# Reshaping a nanobody interface on a cyanobacterial carrier domain

The starting design was a nanobody (VHH) that rested all three of its CDR loops against a carrier domain-containing protein from Cyanophyceae.

Target sequence, possibly one domain of the protein: MDNFTIKEIESWLVSQLAEYLKVNSGEIEVSEPFARYIMDSSVAVSLTEKLGKWLGVELEPTLFWEYPTIAQVAQYLESFDCNLEDFAF

Starting nanobody: QVQLVESGGGLVQAGGSLRLSCAVSGRSLRLIAMGWFRQAPGKEREFVAGIRLSGDTTYVADSAKGRFTISRDNAKNSVYLQMDSLKPEDTALYYCAATSRISKDINTGPSYYSYWGQGTQVTVSS

This is the structural model for those sequences.
Amino acid sequence: MDNFTIKEIESWLVSQLAEYLKVNSGEIEVSEPFARYIMDSSVAVSLTEKLGKWLGVELEPTLFWEYPTIAQVAQYLESFDCNLEDFAF
Amino acid sequence: QVQLVESGGGLVQAGGSLRLSCAVSGRSLRLIAMGWFRQAPGKEREFVAGIRLSGDTTYVADSAKGRFTISRDNAKNSVYLQMDSLKPEDTALYYCAATSRISKDINTGPSYYSYWGQGTQVTVSS
Repeated sequence: MDNFTIKEIESWLVSQLAEYLKVNSGEIEVSEPFARYIMDSSVAVSLTEKLGKWLGVELEPTLFWEYPTIAQVAQYLESFDCNLEDFAF
Repeated sequence: QVQLVESGGGLVQAGGSLRLSCAVSGRSLRLIAMGWFRQAPGKEREFVAGIRLSGDTTYVADSAKGRFTISRDNAKNSVYLQMDSLKPEDTALYYCAATSRISKDINTGPSYYSYWGQGTQVTVSS
């Protein structure tokens, strides 16, 4: 598994949010607060769980409250990106 | 899944040095951080040192500051605890631990860590 970049995390989140909202990905802005797109906290928690599974990590359910834009979440998570080549089999 | 095997413990005189090794194998999740804990008889397991695997940020408990250093060698899938200026009160069973949990703060509590080795004994004689 390769390291994830900020752009890859942002693109993944844009795709998931666009699918949930039933809009084109181009309508999702990475700098906009999630509050403009997500009205239900249970959706935010579910998205957090999907994101954790995709990245292979455990995420706190408060993630989108502490980092309220796609860009902020991607930047935060990229800072924890381990070099998986060093521990991968 | 993730397996941690400690080595390098033993008997050493006060003032001496030891290097503990923790070999990492078998995984299905990313490891975010690793650490060393120790437990003396009749006492709680306590944090000694930790390392965030992205960027190699390290943390050392106050009782070990200036004496112990945590590091890693990615080519050998290993994390090390270099223990210098050892004291009799450092005598304990030393555990390697690891976690896949993302947190903005490094957590020194055992509950932050999901994977544990079986421990290696360090005994420091006067």

All structures and outcomes here were predicted by computer, and none was measured. Residues are numbered sequentially along each chain, not by an antibody scheme.

CDR1 reached from the target's Gly56 loop to its C-terminal tail, where framework residues also met target Asp86 and Phe87. CDR2 sat around target Phe80. CDR3 formed backbone hydrogen bonds with target Glu58 and extended to target Tyr76. Each round mutated the best design so far, called the reference.

## CDR1 and the base of CDR3

Round 1 introduced R27V/R30I/L31I/S100G. Binder Arg27 had hydrogen-bonded to the backbone of target Phe87, while Arg30 had bonded to the backbone of target Asp2, Leu55 and Gly56 and formed a salt bridge with Asp81. Binder Leu31 had grazed target Cys82, and Ser100 had paired backbones with target Glu58. The modelled interaction became far weaker, with no reliable placement of the nanobody. Losing both arginines was a plausible cause, though the mutations could not be separated.

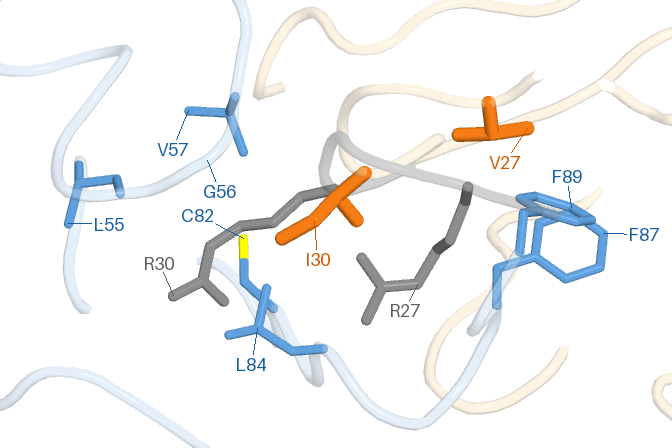
R30I and R27V near target Leu55, Gly56, Val57 and Phe87, with old side chains gray, new ones orange and target residues blue. In every panel, a dashed line is a polar contact in that particular model; some don't hold up in repeat predictions, and the text doesn't count them.

Round 2 tried S100N, at the serine whose backbone paired with target Glu58. The modelled interaction grew stronger, and this design became the reference. Asn100 kept the pairing and added contact with target Val57. Binder Arg30 and Ile102 gained target Met1 and Leu77 respectively, while Leu29 eased off target Gly56. The slightly larger polar side chain probably filled the site better.

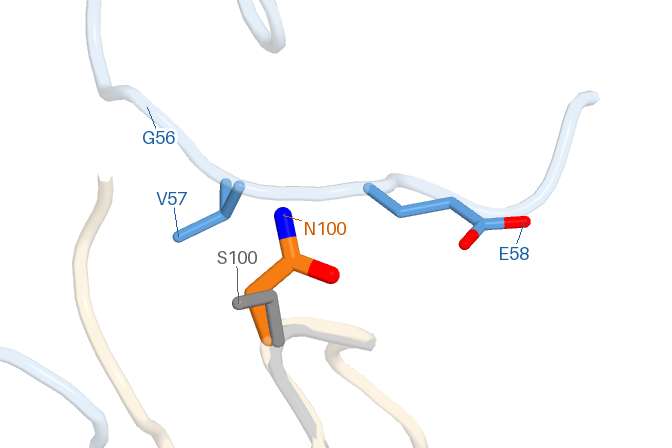
S100N beside target Gly56, Val57 and Glu58.

## The loops around target Val57 and Phe80

In round 3, S54K replaced a serine that touched target Phe80 and hydrogen-bonded to the backbone of Ser79 and Asp81. The modelled interaction was essentially unchanged, so the reference stayed. Lys54 reached target Glu78, forming a salt bridge and a hydrogen bond to its backbone, and binder Asn74 gained a bond to target Asp86. One set of polar contacts apparently offset the other.

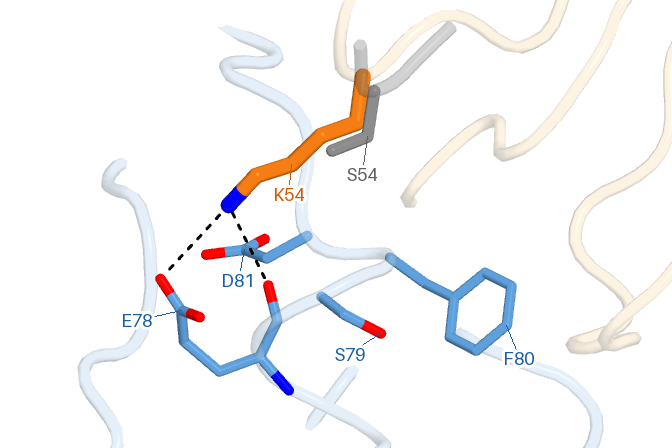
S54K with target Glu78, Ser79, Phe80 and Asp81.

Round 4 combined S28T/L29S/N100S/K104P. Binder Ser28 had lacked a stable partner, Leu29 had brushed target Gly56 and Leu84, and Asn100 had met target Val57 and Glu58. Binder Lys104 had formed a salt bridge with target Glu66 and bonded through its backbone to Tyr76. The result was a much weaker modelled interaction and no dependable binding geometry. Beyond the reversal of round 2, proline may have hurt because it lacks both a charge and a backbone NH.

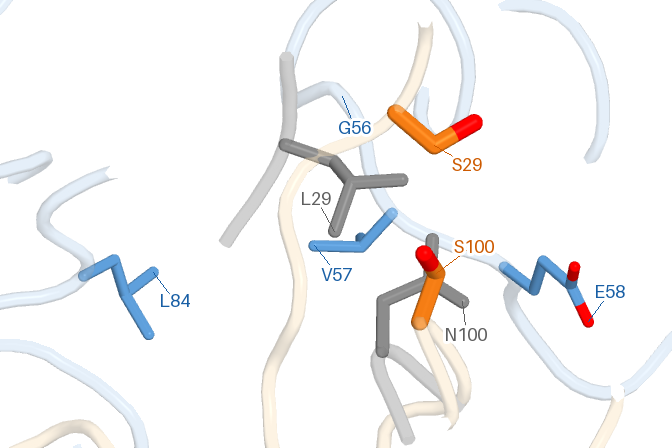
N100S and L29S near target Gly56, Val57, Glu58 and Leu84.

Round 5 made I32F, where isoleucine had nestled against target Val57 and Phe80. The modelled interaction weakened sharply, and the nanobody's position became uncertain. A rigid aromatic ring was probably too bulky for this space, despite being hydrophobic.

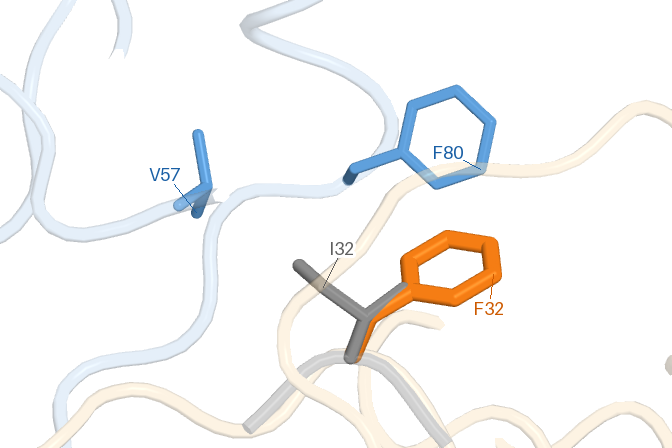
I32F, overlaid on the reference pose, with target Val57 and Phe80.

Round 6 tested S103G at a serine that only skimmed target Tyr76 and Phe80. The modelled interaction came out weaker. Glycine skimmed the same residues, but binder Ile32 and Arg52 lost target Phe80, and Ser54 lost its bond to target Ser79. Extra flexibility in CDR3 may have unsettled the neighbouring loops.

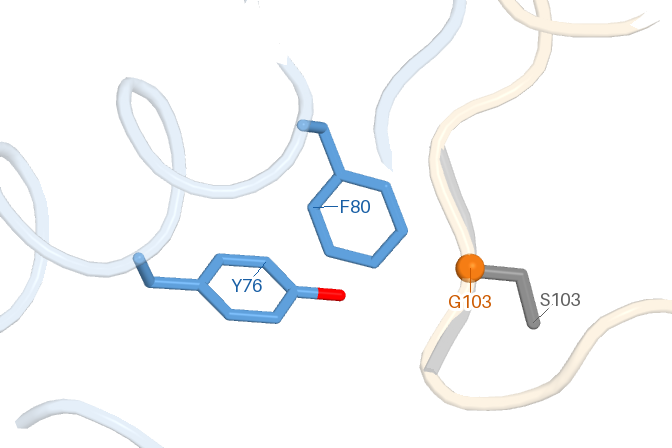
S103G near target Tyr76 and Phe80.

Round 7 brought S54F to the serine that bonded to the backbone of target Ser79 and Asp81. This weakened the modelled interaction. Phe54 touched target Phe80 but made neither bond, binder Ile32 and Arg52 lost that same ring, and Ile102 lost target Leu77. Since lysine had been tolerated, hydrogen bonding seemed to matter more here than small size.

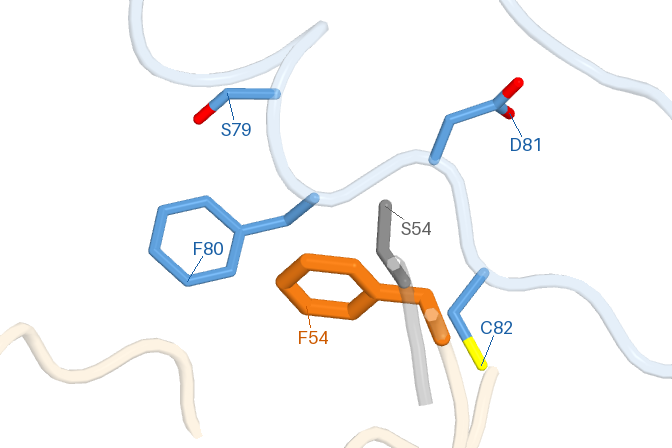
S54F with target Ser79, Phe80, Asp81 and Cys82.

## Target Glu58, Asp81 and their surroundings

In round 8, R101Q changed an arginine that lay against target Glu58 and formed a salt bridge with Glu60. The modelled interaction lost strength. Gln101 still touched target Glu58 but could not form the salt bridge, suggesting that this acidic stretch favored a positive charge.

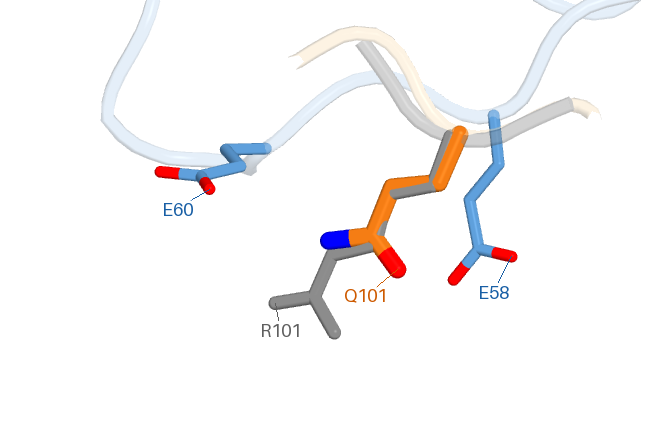
R101Q beside target Glu58 and Glu60.

Round 9 tried N100L, where asparagine had contacted target Val57 and paired backbones with Glu58. A far weaker modelled interaction followed, without a trustworthy arrangement of the complex. Leucine is bulkier and nonpolar, so it may have fitted poorly beside the target's exposed backbone, where serine and asparagine had both been accommodated.

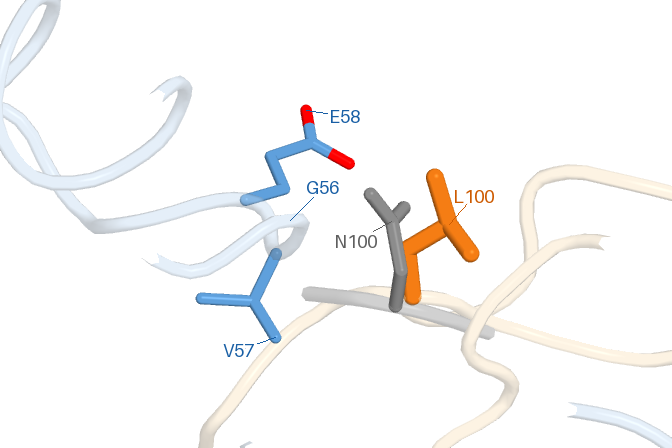
N100L beside target Gly56, Val57 and Glu58.

Round 10 combined R30Q/R52F/N100H/S103T. Binder Arg30 had linked the target's N-terminus, Gly56 loop and Asp81, and Arg52 had leaned on target Phe80. Binder Asn100 had met target Val57 and Glu58, while Ser103 had grazed target Tyr76 and Phe80. The modelled interaction was much weaker, and no clear binding mode emerged. Lost charge at position 30 or crowding at 100 could have contributed.

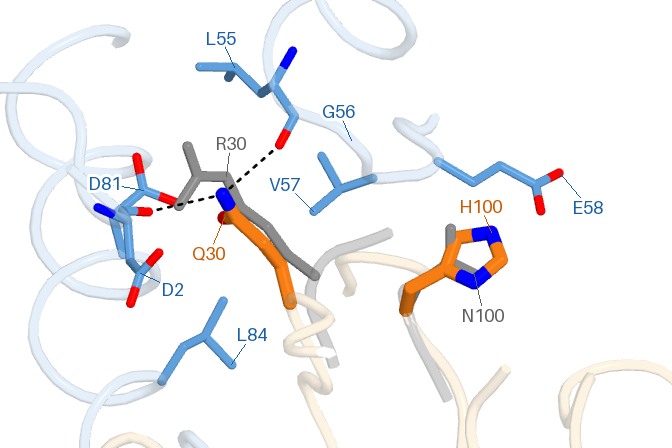
R30Q and N100H near target Asp2, Gly56, Val57, Glu58 and Asp81.

Round 11 tested R30K. Besides its salt bridge to target Asp81, the arginine had touched target Met1, Phe4 and Val57 and bonded to the backbone of Asp2, Leu55 and Gly56. The modelled interaction got weaker. Lys30 retained only the salt bridge and the contact with target Val57, a residue that binder Asn100 no longer touched. Charge alone seemed insufficient, since arginine's flat guanidinium group can donate hydrogen bonds across a wider span than lysine's amine.

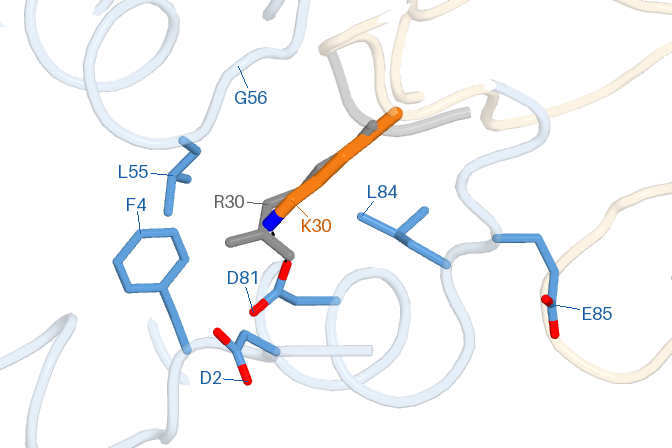
R30K among target Asp2, Phe4, Leu55, Gly56 and Asp81.

## CDR2 and CDR3 against the target's aromatic residues

Round 12 made K104Y, replacing the lysine that paired with target Glu66 and lay along Tyr76. The modelled interaction weakened. Tyr104 hydrogen-bonded to target Tyr67 and touched Tyr76 and Phe80, but the salt bridge and backbone bond disappeared, and binder Ser54 lost target Ser79 and Phe80. The ring's new contacts apparently did not repay that disruption.

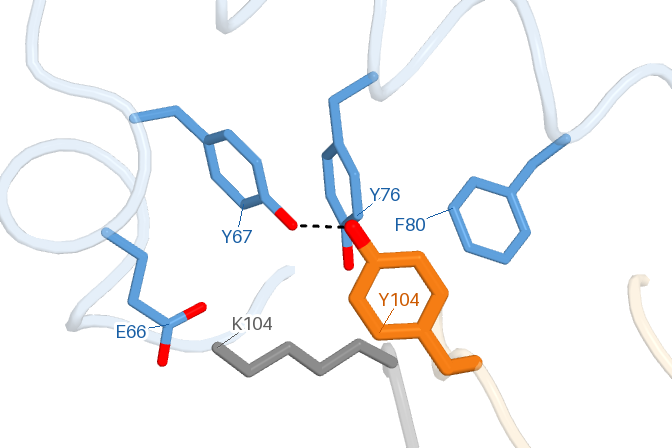
K104Y with target Glu66, Tyr67, Tyr76 and Phe80.

Round 13 introduced L53F/S54G/N100Y/R101K. Binder Leu53 had rested on target Cys82 and Phe87, and Ser54 had bonded to the backbone flanking target Phe80. Binder Asn100 and Arg101 had together engaged target Val57, Glu58 and Glu60. The modelled interaction became far weaker, leaving the nanobody without a credible position. Added bulk at 53 or 100 and the missing serine hydroxyl were all possible causes.

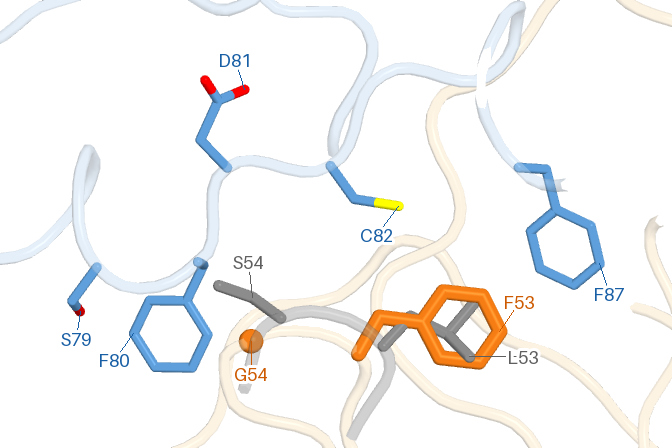
S54G and L53F, overlaid on the reference pose, near target Ser79, Phe80, Cys82 and Phe87.

In round 14, R52Y exchanged the arginine lying against target Phe80. The modelled interaction was weaker here too. Tyr52 scarcely reached that ring, perhaps because it could not bend toward it as arginine's flexible chain had.

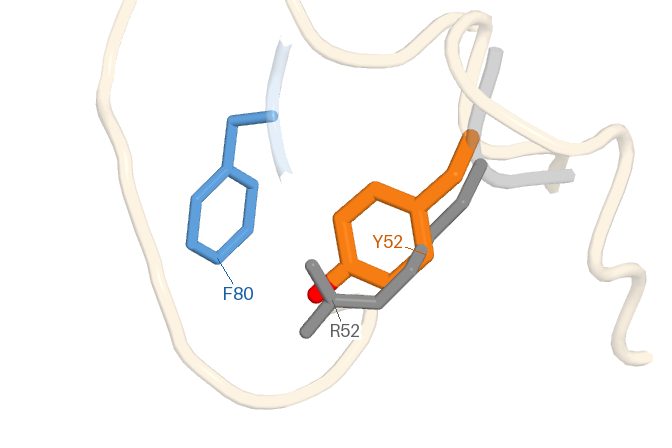
R52Y beside target Phe80.

## The rim of the interface

Round 15 combined G26W/S28T/A33D/N107D, all at positions without a persistent target contact. The modelled interaction strengthened, and all four mutations entered the reference. Binder Trp26 lightly touched target Phe89 and Thr28 brushed target Met1, while neither aspartate found a stable partner. These faint contacts did not clearly explain the gain, and no single mutation could be credited.

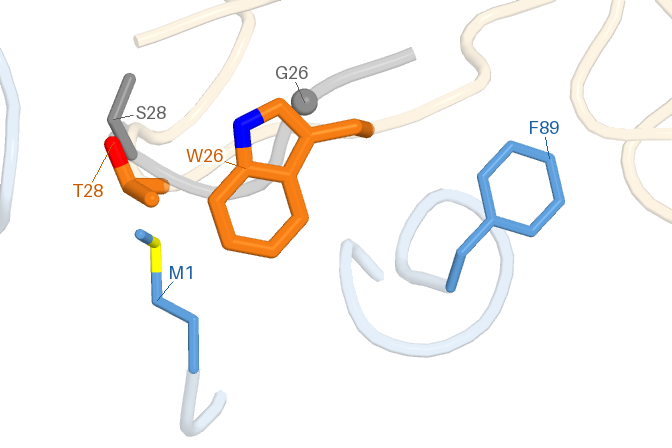
G26W and S28T near target Met1 and Phe89.

Round 16 tried G55S, at a CDR2 glycine with no consistent target contact. The modelled interaction got stronger, making this the new reference. Ser55 had no lasting contact either, so contacts did not explain the result, although serine may have stiffened the loop.

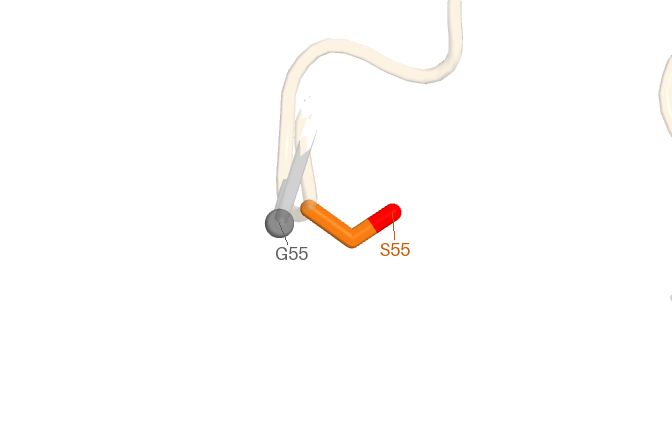
G55S, with no target residue close enough to be drawn.

## The interface as a whole

The best design was that of round 16, carrying G26W/S28T/A33D/G55S/S100N/N107D. Its modelled interaction was far stronger than the starting design's, and its interface was predicted with confidence.

Final nanobody: QVQLVESGGGLVQAGGSLRLSCAVSWRTLRLIDMGWFRQAPGKEREFVAGIRLSSDTTYVADSAKGRFTISRDNAKNSVYLQMDSLKPEDTALYYCAATNRISKDIDTGPSYYSYWGQGTQVTVSS

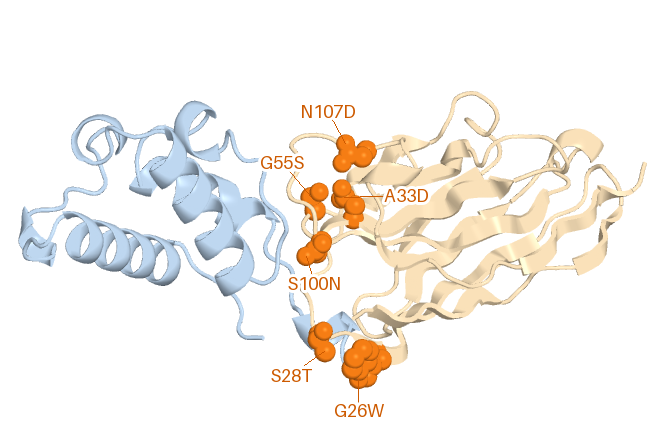
The whole final complex, with the target pale blue, the binder pale orange and side chains that differ from the start as orange spheres.

The predictions favored a hydrophobic centre, with binder Ile32 and Ile102 against target Val57 and Phe80, and binder Leu53 against target Cys82 and Phe87. Of these, only position 32 was tested alone. Around that centre, they favored arginine at binder position 30 for backbone hydrogen bonds and target Asp81, at 52 for target Phe80, and at 101 for target Glu60.

Position 100 did best with a compact polar residue, asparagine, which in the final model also bonded to the backbone of target Gly56. Position 54 suited a hydrogen-bond donor. Lysine was preferred to tyrosine at 104, although its salt bridge was absent from the final model.

The predictions disfavored aromatic replacements at 32, 52 and 54, leucine at 100, glycine at 103, and changing several contacting residues together. They favored keeping the established contacts while varying the rim.